Editing an antibody against a PepSY domain-containing protein

The target is a PepSY domain-containing protein from a Chloroflexota bacterium, possibly just one domain of it: MLTVDEARNVAEVFLQDKYYNSKIHFLNNRLITRNNAQIYELHGAMNMRSHGVFDRFIIDKAANKYLFRIEIDAKEGYVVNYELT

The starting binder is an antibody Fv, with chains VH and VL: VH: EVQLVESGAEVKKPGSSVKVSCKASGGLSKSDIITWVRQAPGQGLEWVGGFILLFRRPNYAQKFQGRVTITADESTSTAYMELTSLTSEDTAVYYCARALVYGVRILDPWGQGTLVTVSS VL: DIQLTQSPSSLSASVGDRVTITCQASQDISNFLNWYQQKPGKAPNLLIYDASSLHTGVPSRFRGSGSGTDFTFTISSLQPEDIATYYCQQESNYRYTFGQGTRLEIK

In silico complex, binder last:
């Protein structure tokens, strides 16, 4: 069974793979049971920055911020579901 | 597109060791699992083990526990499988394959395979 | 360890035939079963994942079904290029299991 730290790590790489250059910040978590499966429900914030910031104009002054909820199967470690708001 | 390129064929004597490499052309990331599957001539697919990059954790089939070591080096985008105490029963094509830590655990893509021949 | 048993081990069929291969798991694996095709001298290629989902680019004549312990793989109309060995595969807790394979030949 995954630890909560392992579940956060899975969620982070999943979100970073989907949202290039995203910055992930976890806020809270809980372990829930649904249909006899244990699930880590993880909540946090995701900041998306302007793509390609390698020069002096690196500032994303209007960075898009999202709240996320992501569910990780506690036994298998796969993403069950996720939502951004 | 990611491609997996394996090291060349090897001929080994019984009792020796072999180390097969698997280079990911598109890079190796923390979301990757590199898995090793072998196939003896005329036989089916047999899972040897894998390496979960995110957790820096190897996982070995029970049959190979104690004889196999699987590692990965993100800086060179290369995974390795070392098998020791070789016998003729270890003659096989050794494939590496990739899975994602968070997704459906399919094996895609596969390397081209490395033939390891163990003979006296 | 979960075991996968395929049936039949080999079969011979004519172009246009319907081909059916079964895979039985030693315990309930929900729908976490995948199907691969391997042509001689080549690495396996994914056809079907999660029992019934067709992988991108795979022809619609390939189908999968089942859940729990009993799974079926079907080719609705056999084509000459379908000569291959077919494997079922499952993964649980980062451990992989393959069926023993089904060798398909054209008469």
């Amino acid at each position: 069974m995954l630890t909560v730290d392992e579940a956060r790590n899975v969620a982070e790489v999943f979100l970073q793979d989907k949202y290039y250059n995203s910055k992930i910040h976890f806020l809270n978590n809980r372990l829930i049971t649904r249909n006899n499966a244990q699930i880590y429900e993880l909540h946090g914030a995701m900041n998306m920055r302007s793509h390609g910031v390698f020069d002096r104009f690196i500032i994303d002054k209007a960075a898009n911020k999202y709240l996320f909820r992501i569910e990780i199967d506690a036994k298998e470690g796969y993403v069950v579901n996720y939502e951004l708001t | 597109e990611v491609q997996l390129v394996e090291s060349g064929a090897e001929v080994k004597k019984p009792g020796s060791s072999v180390k097969v490499s698997c280079k990911a052309s598109g890079g190796l990331s923390k979301s990757d699992i590199i898995t090793w599957v072998r196939q003896a001539p005329g036989q089916g697919l047999e899972w040897v083990g894998g390496f979960i990059l995110l957790f820096r954790r190897p996982n070995y089939a029970q049959k190979f526990q104690g004889r196999v070591t699987i590692t990965a080096d993100e800086s060179t985008s290369t995974a390795y499988m070392e098998l020791t105490s070789l016998t003729s029963e270890d003659t096989a094509v050794y494939y590496c394959a990739r899975a994602l830590v968070y997704g459906v655990r399919i094996l895609d893509p596969w390397g081209q395979g490395t033939l390891v021949t163990v003979s006296s | 360890d979960i075991q996968l048993t395929q049936s039949p081990s080999s079969l011979s069929a004519s172009v246009g035939d319907r081909v059916t291969i079964t895979c039985q798991a030693s315990q309930d694996i929900s729908n976490f079963l995948n199907w691969y095709q391997q042509k001689p001298g080549k690495a396996p290629n994914l056809l079907i994942y999660d029992a019934s989902s067709l992988h991108t680019g795979v022809p619609s004549r390939f189908r999968g079904s089942g859940s729990g312990t009993d799974f079926t793989f079907t080719i609705s109309s056999l084509q000459p290029e379908d000569i291959a060995t077919y494997y079922c595969q499952q993964e649980s807790n980062y451990r992989y299991t393959f069926g023993q394979g089904t060798r398909l030949e054209i008469k």

The site combines the target's helical residues Glu6, Asn9, Val10, Val13, Phe14 and Asp17 with its loop residues Leu2, Glu76, Gly77, Tyr78 and Val79. Binder residues are marked VH or VL and numbered sequentially along each chain, not by an antibody scheme; unmarked residues are the target's. All structures and binding effects here are computed rather than measured, and experiments might contradict them. Each design is made from, and compared with, the baseline, meaning the best design so far.

What comes of changing VH alanine 99 to valine? The result is a predicted loss. VH Ala99, in CDR-H3, has no steady contact with the target, and the variant cannot be placed reliably. The contacts offer no explanation, though a branched side chain might disturb the loop.

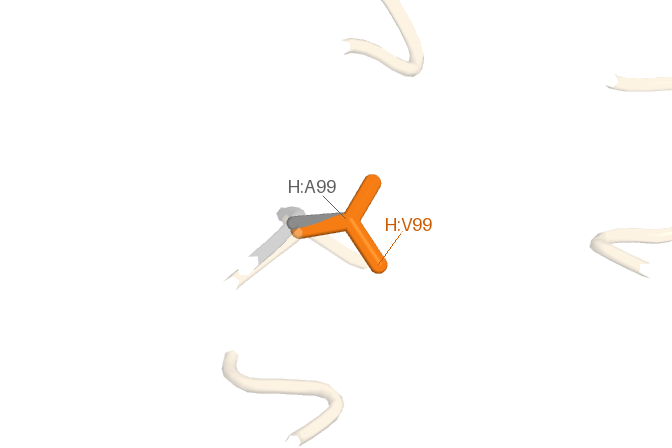
VH alanine 99 to valine is overlaid on the baseline pose, with the old side chain gray, the new one orange, and target residues, blue in other close-ups, too distant to draw. These views use one predicted model apiece and draw its polar contacts as dashes; the discussion ignores those that don't recur across predictions.

How does VH phenylalanine 55 to arginine fare in CDR-H2? It brings a large predicted loss. The original ring packs against Glu6 and Val10, whereas the variant has no dependable pose. Arginine might seem a natural partner for Glu6, but this spot probably prefers a broad nonpolar face.

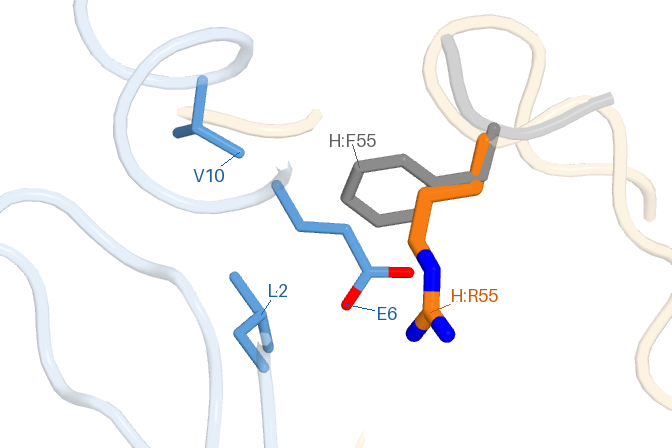
VH phenylalanine 55 to arginine is overlaid on the baseline pose near Leu2, Glu6 and Val10.

What about VH valine 101 to serine, in CDR-H3? The predicted loss is large. VH Val101 only grazes Val10, Val13 and Gly77, yet with serine the binding position becomes uncertain. Valine may fit a nonpolar pocket or support the loop, roles that light contacts can conceal.

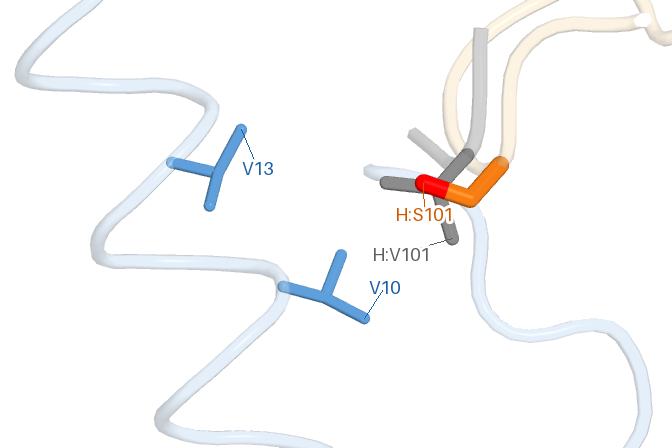
VH valine 101 to serine is shown with Val10 and Val13.

What happens on changing VL glutamate 91 to glycine? This gives a predicted gain and becomes the baseline. In CDR-L3, VL Glu91 holds a negative charge close to the target's equally negative Glu76. Glycine merely brushes that residue, so the benefit probably comes from removing repulsion.

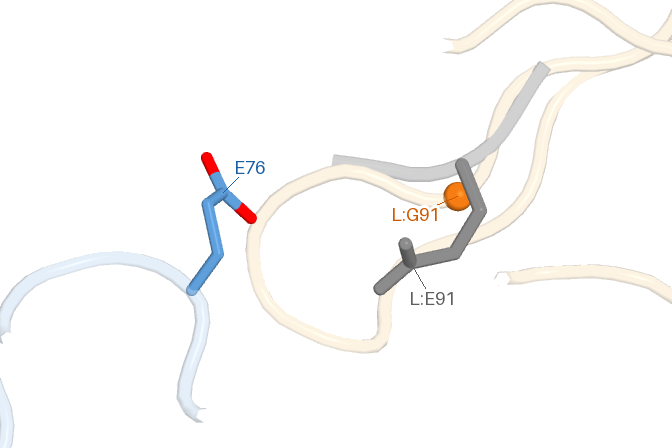
VL glutamate 91 to glycine is shown beside Glu76.

Where does VH arginine 105 to phenylalanine lead? It leads to a large predicted loss. This CDR-H3 arginine donates a hydrogen bond to the backbone of Glu76, while phenylalanine rests against Tyr78 instead. The new packing apparently cannot replace a positive, polar side chain beside an acidic loop.

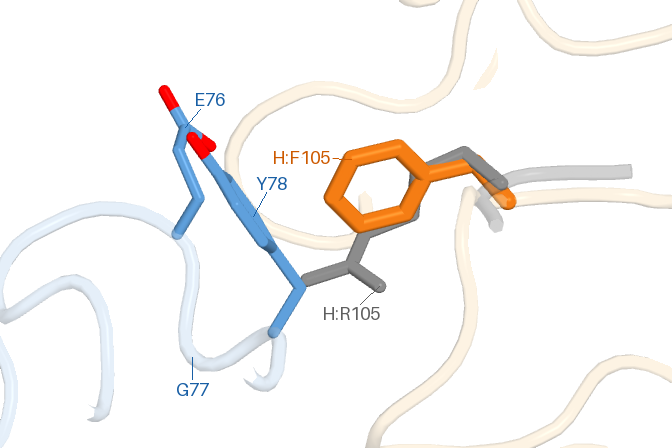
VH arginine 105 to phenylalanine is shown with Glu76, Gly77 and Tyr78.

What is the effect of VH phenylalanine 55 to leucine? A large predicted loss follows. Leucine still packs on Glu6 but gives up Val10. Since both arginine and leucine fall short, the size and flat shape of the ring seem to matter beyond simply being nonpolar.

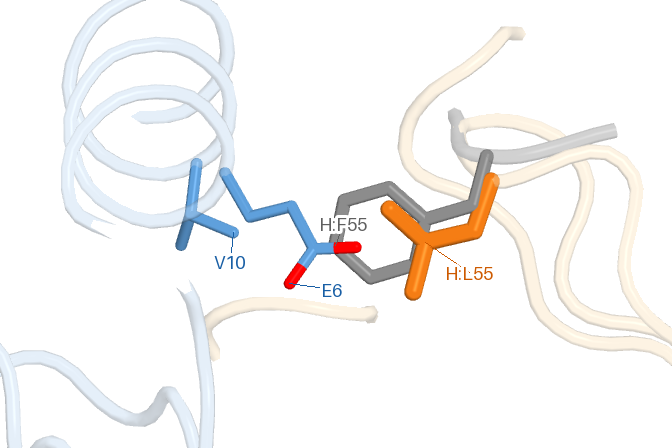
VH phenylalanine 55 to leucine is shown with Glu6 and Val10.

How about VH glycine 103 to asparagine, in CDR-H3? Predicted binding is essentially unchanged, and the baseline stays. Both residues only skim Tyr78. Elsewhere, VL Tyr94 gains packing on Leu2, while VH Phe55 loses Val10 and VH Arg105 loses its hydrogen bond to Glu76. These shifts may offset one another, or those particular contacts may be dispensable.

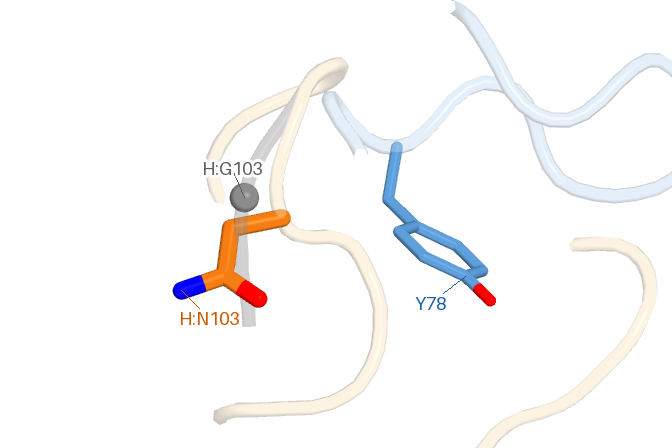
VH glycine 103 to asparagine is shown near Tyr78.

What follows from VH serine 31 to alanine, in CDR-H1? It comes out as a predicted loss. Serine packs on Val13 and hydrogen-bonds to Asp17, and alanine keeps only the packing. The two differ by just a hydroxyl, which suggests that this bond is useful.

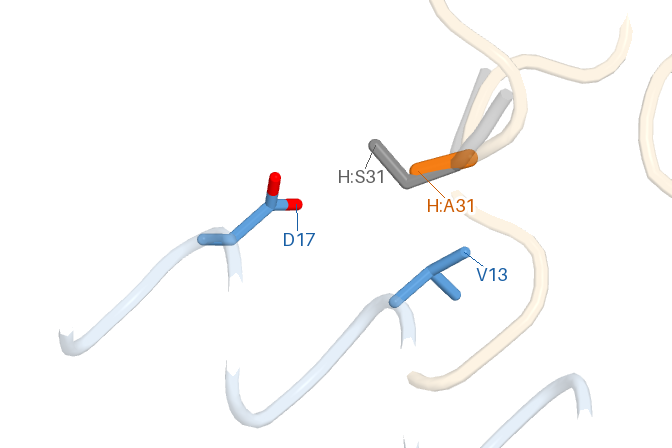
VH serine 31 to alanine is shown with Val13 and Asp17.

How does the interface respond to VH tyrosine 102 to serine? It suffers a large predicted loss. This CDR-H3 tyrosine lies against Val13, Phe14 and Asp17, hydrogen-bonds to Asp17, and forms a backbone-to-backbone hydrogen bond with Val79. No reliable pose emerges with serine, whose hydroxyl probably cannot reach as far and which lacks the packing surface of a ring.

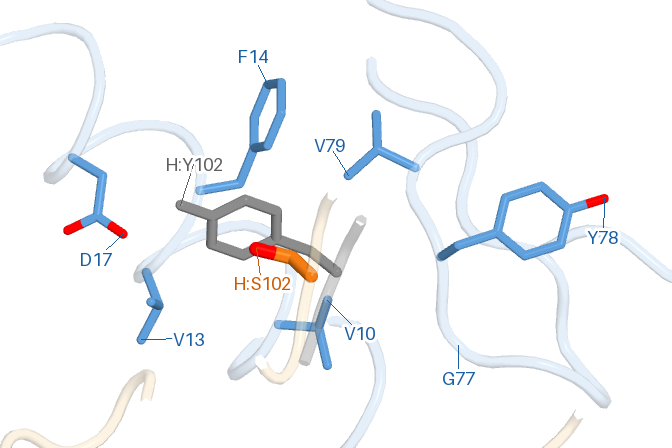
VH tyrosine 102 to serine is shown among Val10, Val13, Phe14, Asp17, Gly77, Tyr78 and Val79.

What if VH serine 31 to arginine, VH arginine 57 to alanine and VH tyrosine 102 to phenylalanine come together? The combination produces a large predicted loss. The variant's placement is uncertain. The edits remove both hydroxyls that bond to Asp17 and the salt bridge from VH Arg57, in CDR-H2, to Glu6, but their individual costs cannot be separated.

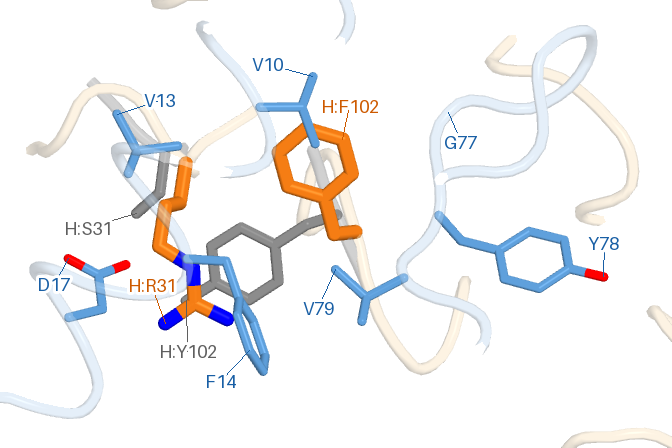
VH tyrosine 102 to phenylalanine and VH serine 31 to arginine are overlaid on the baseline pose near Val13, Phe14, Asp17 and neighboring residues.

What does VH serine 31 to asparagine do? It causes a large predicted loss. Asparagine can donate hydrogen bonds, yet no trustworthy pose replaces serine's contacts with Val13 and Asp17. Together with the alanine result, this suggests that the position needs a donor that is also small.

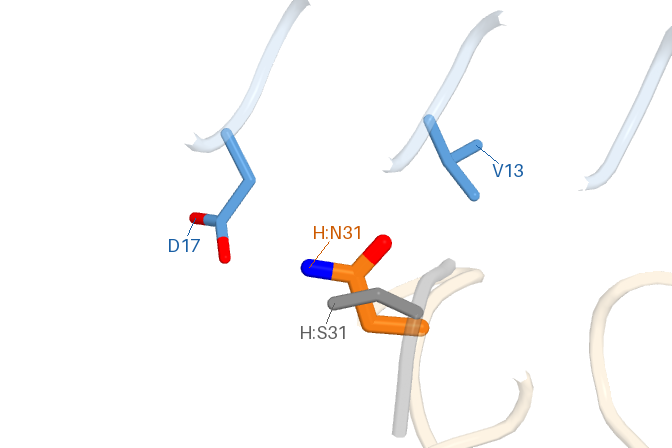
VH serine 31 to asparagine is shown with Val13 and Asp17.

What results from combining VH lysine 30 to isoleucine, VH valine 101 to isoleucine and VH arginine 105 to isoleucine? Together they give a large predicted loss. In the baseline, VH Lys30 in CDR-H1 grazes Val13, VH Val101 lightly meets Val10, Val13 and Gly77, and VH Arg105 bonds to the Glu76 backbone. The variant has no credible pose. Losing positive charge near an acidic site, or crowding, could contribute, but no edit is isolated.

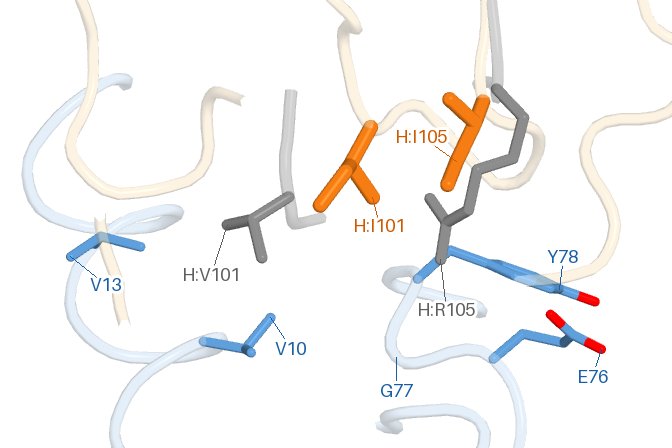
VH valine 101 to isoleucine and VH arginine 105 to isoleucine are overlaid on the baseline pose near Val10, Val13, Glu76, Gly77 and Tyr78.

How does VL phenylalanine 32 to arginine turn out, in CDR-L1? It earns a predicted gain and is carried forward. Phenylalanine packs on Tyr78, and arginine keeps that packing while adding a hydrogen bond to it. A long side chain with a polar tip seems well suited to tyrosine's ring and hydroxyl.

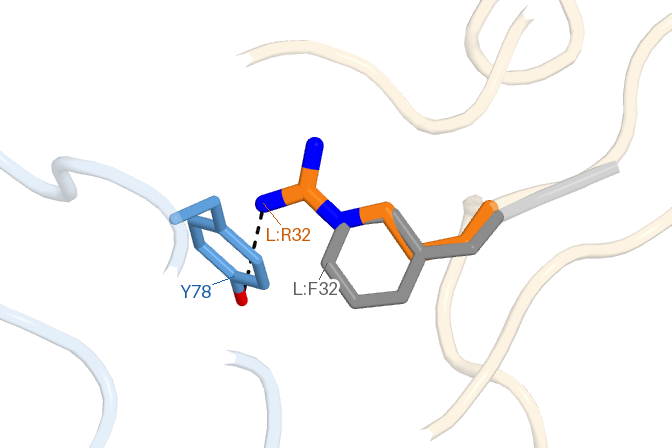
VL phenylalanine 32 to arginine is shown against Tyr78.

What about VH glycine 103 to proline, VL arginine 32 to glutamine and VL tyrosine 94 to asparagine together? The outcome is a large predicted loss. In the baseline, VH Gly103 skims Tyr78, VL Arg32 packs on and bonds to it, and VL Tyr94 in CDR-L3 brushes Leu2, Glu76 and Gly77. The variant cannot be positioned with confidence. Proline may strain CDR-H3 and the shorter side chains may lose reach, but the cause is unresolved.

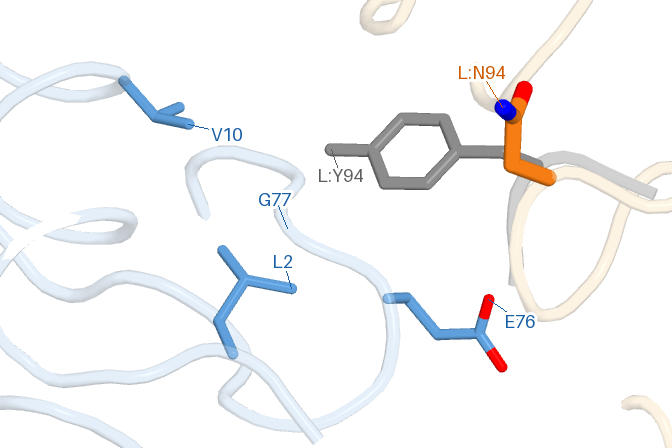
VL tyrosine 94 to asparagine is overlaid on the baseline pose near Leu2, Val10, Glu76 and Gly77.

What is the consequence of VL asparagine 31 to serine? The prediction hardly moves, so the edit is left behind. Neither residue makes steady contact with the target, which fits a CDR-L1 position outside the interface.

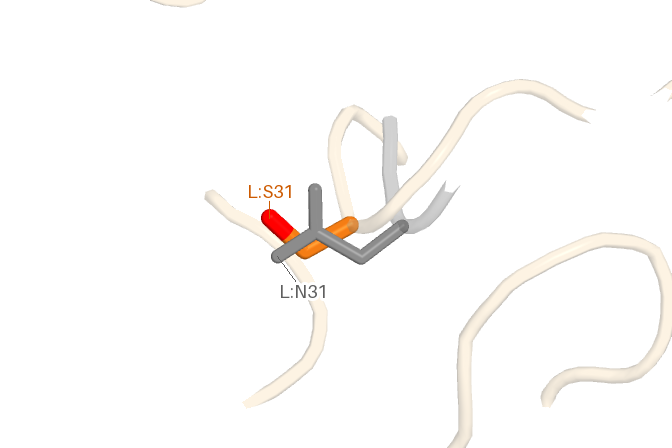
VL asparagine 31 to serine is shown with no target residue close enough to draw.

How do VH glycine 103 to serine, VH isoleucine 106 to alanine and VL tyrosine 96 to phenylalanine fare together? They yield a predicted gain and form the new baseline. VH position 103 still only skims Tyr78, and the other two, in CDR-H3 and CDR-L3, make no steady target contact before or after. Elsewhere, VH Arg105 gains a salt bridge with Glu76 and VH Phe55 loses its packing on Val10. The loops may have resettled to favor the salt bridge, though no single edit can take the credit.

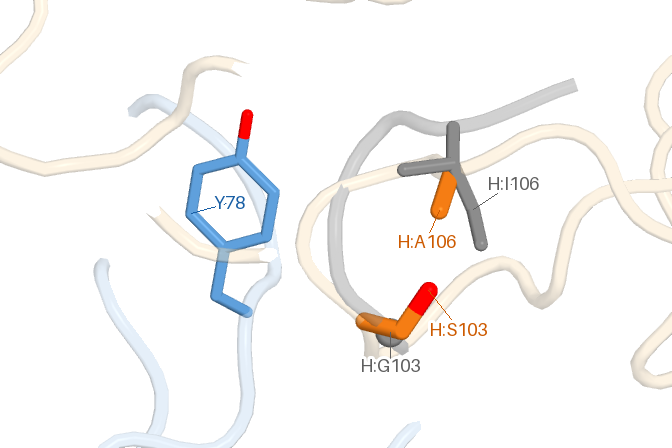
VH glycine 103 to serine and VH isoleucine 106 to alanine are shown with Tyr78.

That design is the best overall, with a confidently modelled interface and a large predicted gain over the start. It carries VH Ser103, VH Ala106, VL Arg32, VL Gly91 and VL Phe96: VH: EVQLVESGAEVKKPGSSVKVSCKASGGLSKSDIITWVRQAPGQGLEWVGGFILLFRRPNYAQKFQGRVTITADESTSTAYMELTSLTSEDTAVYYCARALVYSVRALDPWGQGTLVTVSS VL: DIQLTQSPSSLSASVGDRVTITCQASQDISNRLNWYQQKPGKAPNLLIYDASSLHTGVPSRFRGSGSGTDFTFTISSLQPEDIATYYCQQGSNYRFTFGQGTRLEIK

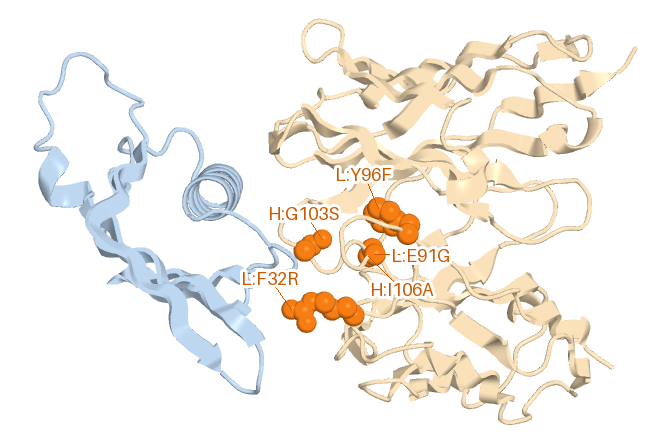
The final complex shows the target in pale blue, the binder in pale orange and the changed side chains as orange spheres.

Along the target's helix, the predictions favor nonpolar packing combined with well-placed partners for the acids. VH Tyr102 covers Val13 and Phe14, bonds to Asp17 and pairs with the Val79 backbone. VH Ser31 offers Asp17 a small hydroxyl, and VH Leu54 covers Asn9, Val10 and Val13. At Glu6, VH Arg57 supplies a salt bridge and VH Phe55 an aromatic ring, which seems to matter even without its Val10 contact.

At the target's loop, they favor positive charge and hydrogen bonding. VH Arg105 engages both the side chain and backbone of Glu76, with further hydrogen bonds from VL Ser92, VL Asn93 and VL Tyr94. VL Arg32 packs on Tyr78, although its hydrogen bond is not seen in the final model.

The predictions argue against an acid at VL 91 near Glu76, a nonpolar replacement for VH Arg105, a bulkier residue at VH 31, and removing the rings at VH 55 or 102. They also favor keeping VH Ala99 and VH Val101, which appear to matter despite little or no contact with the target.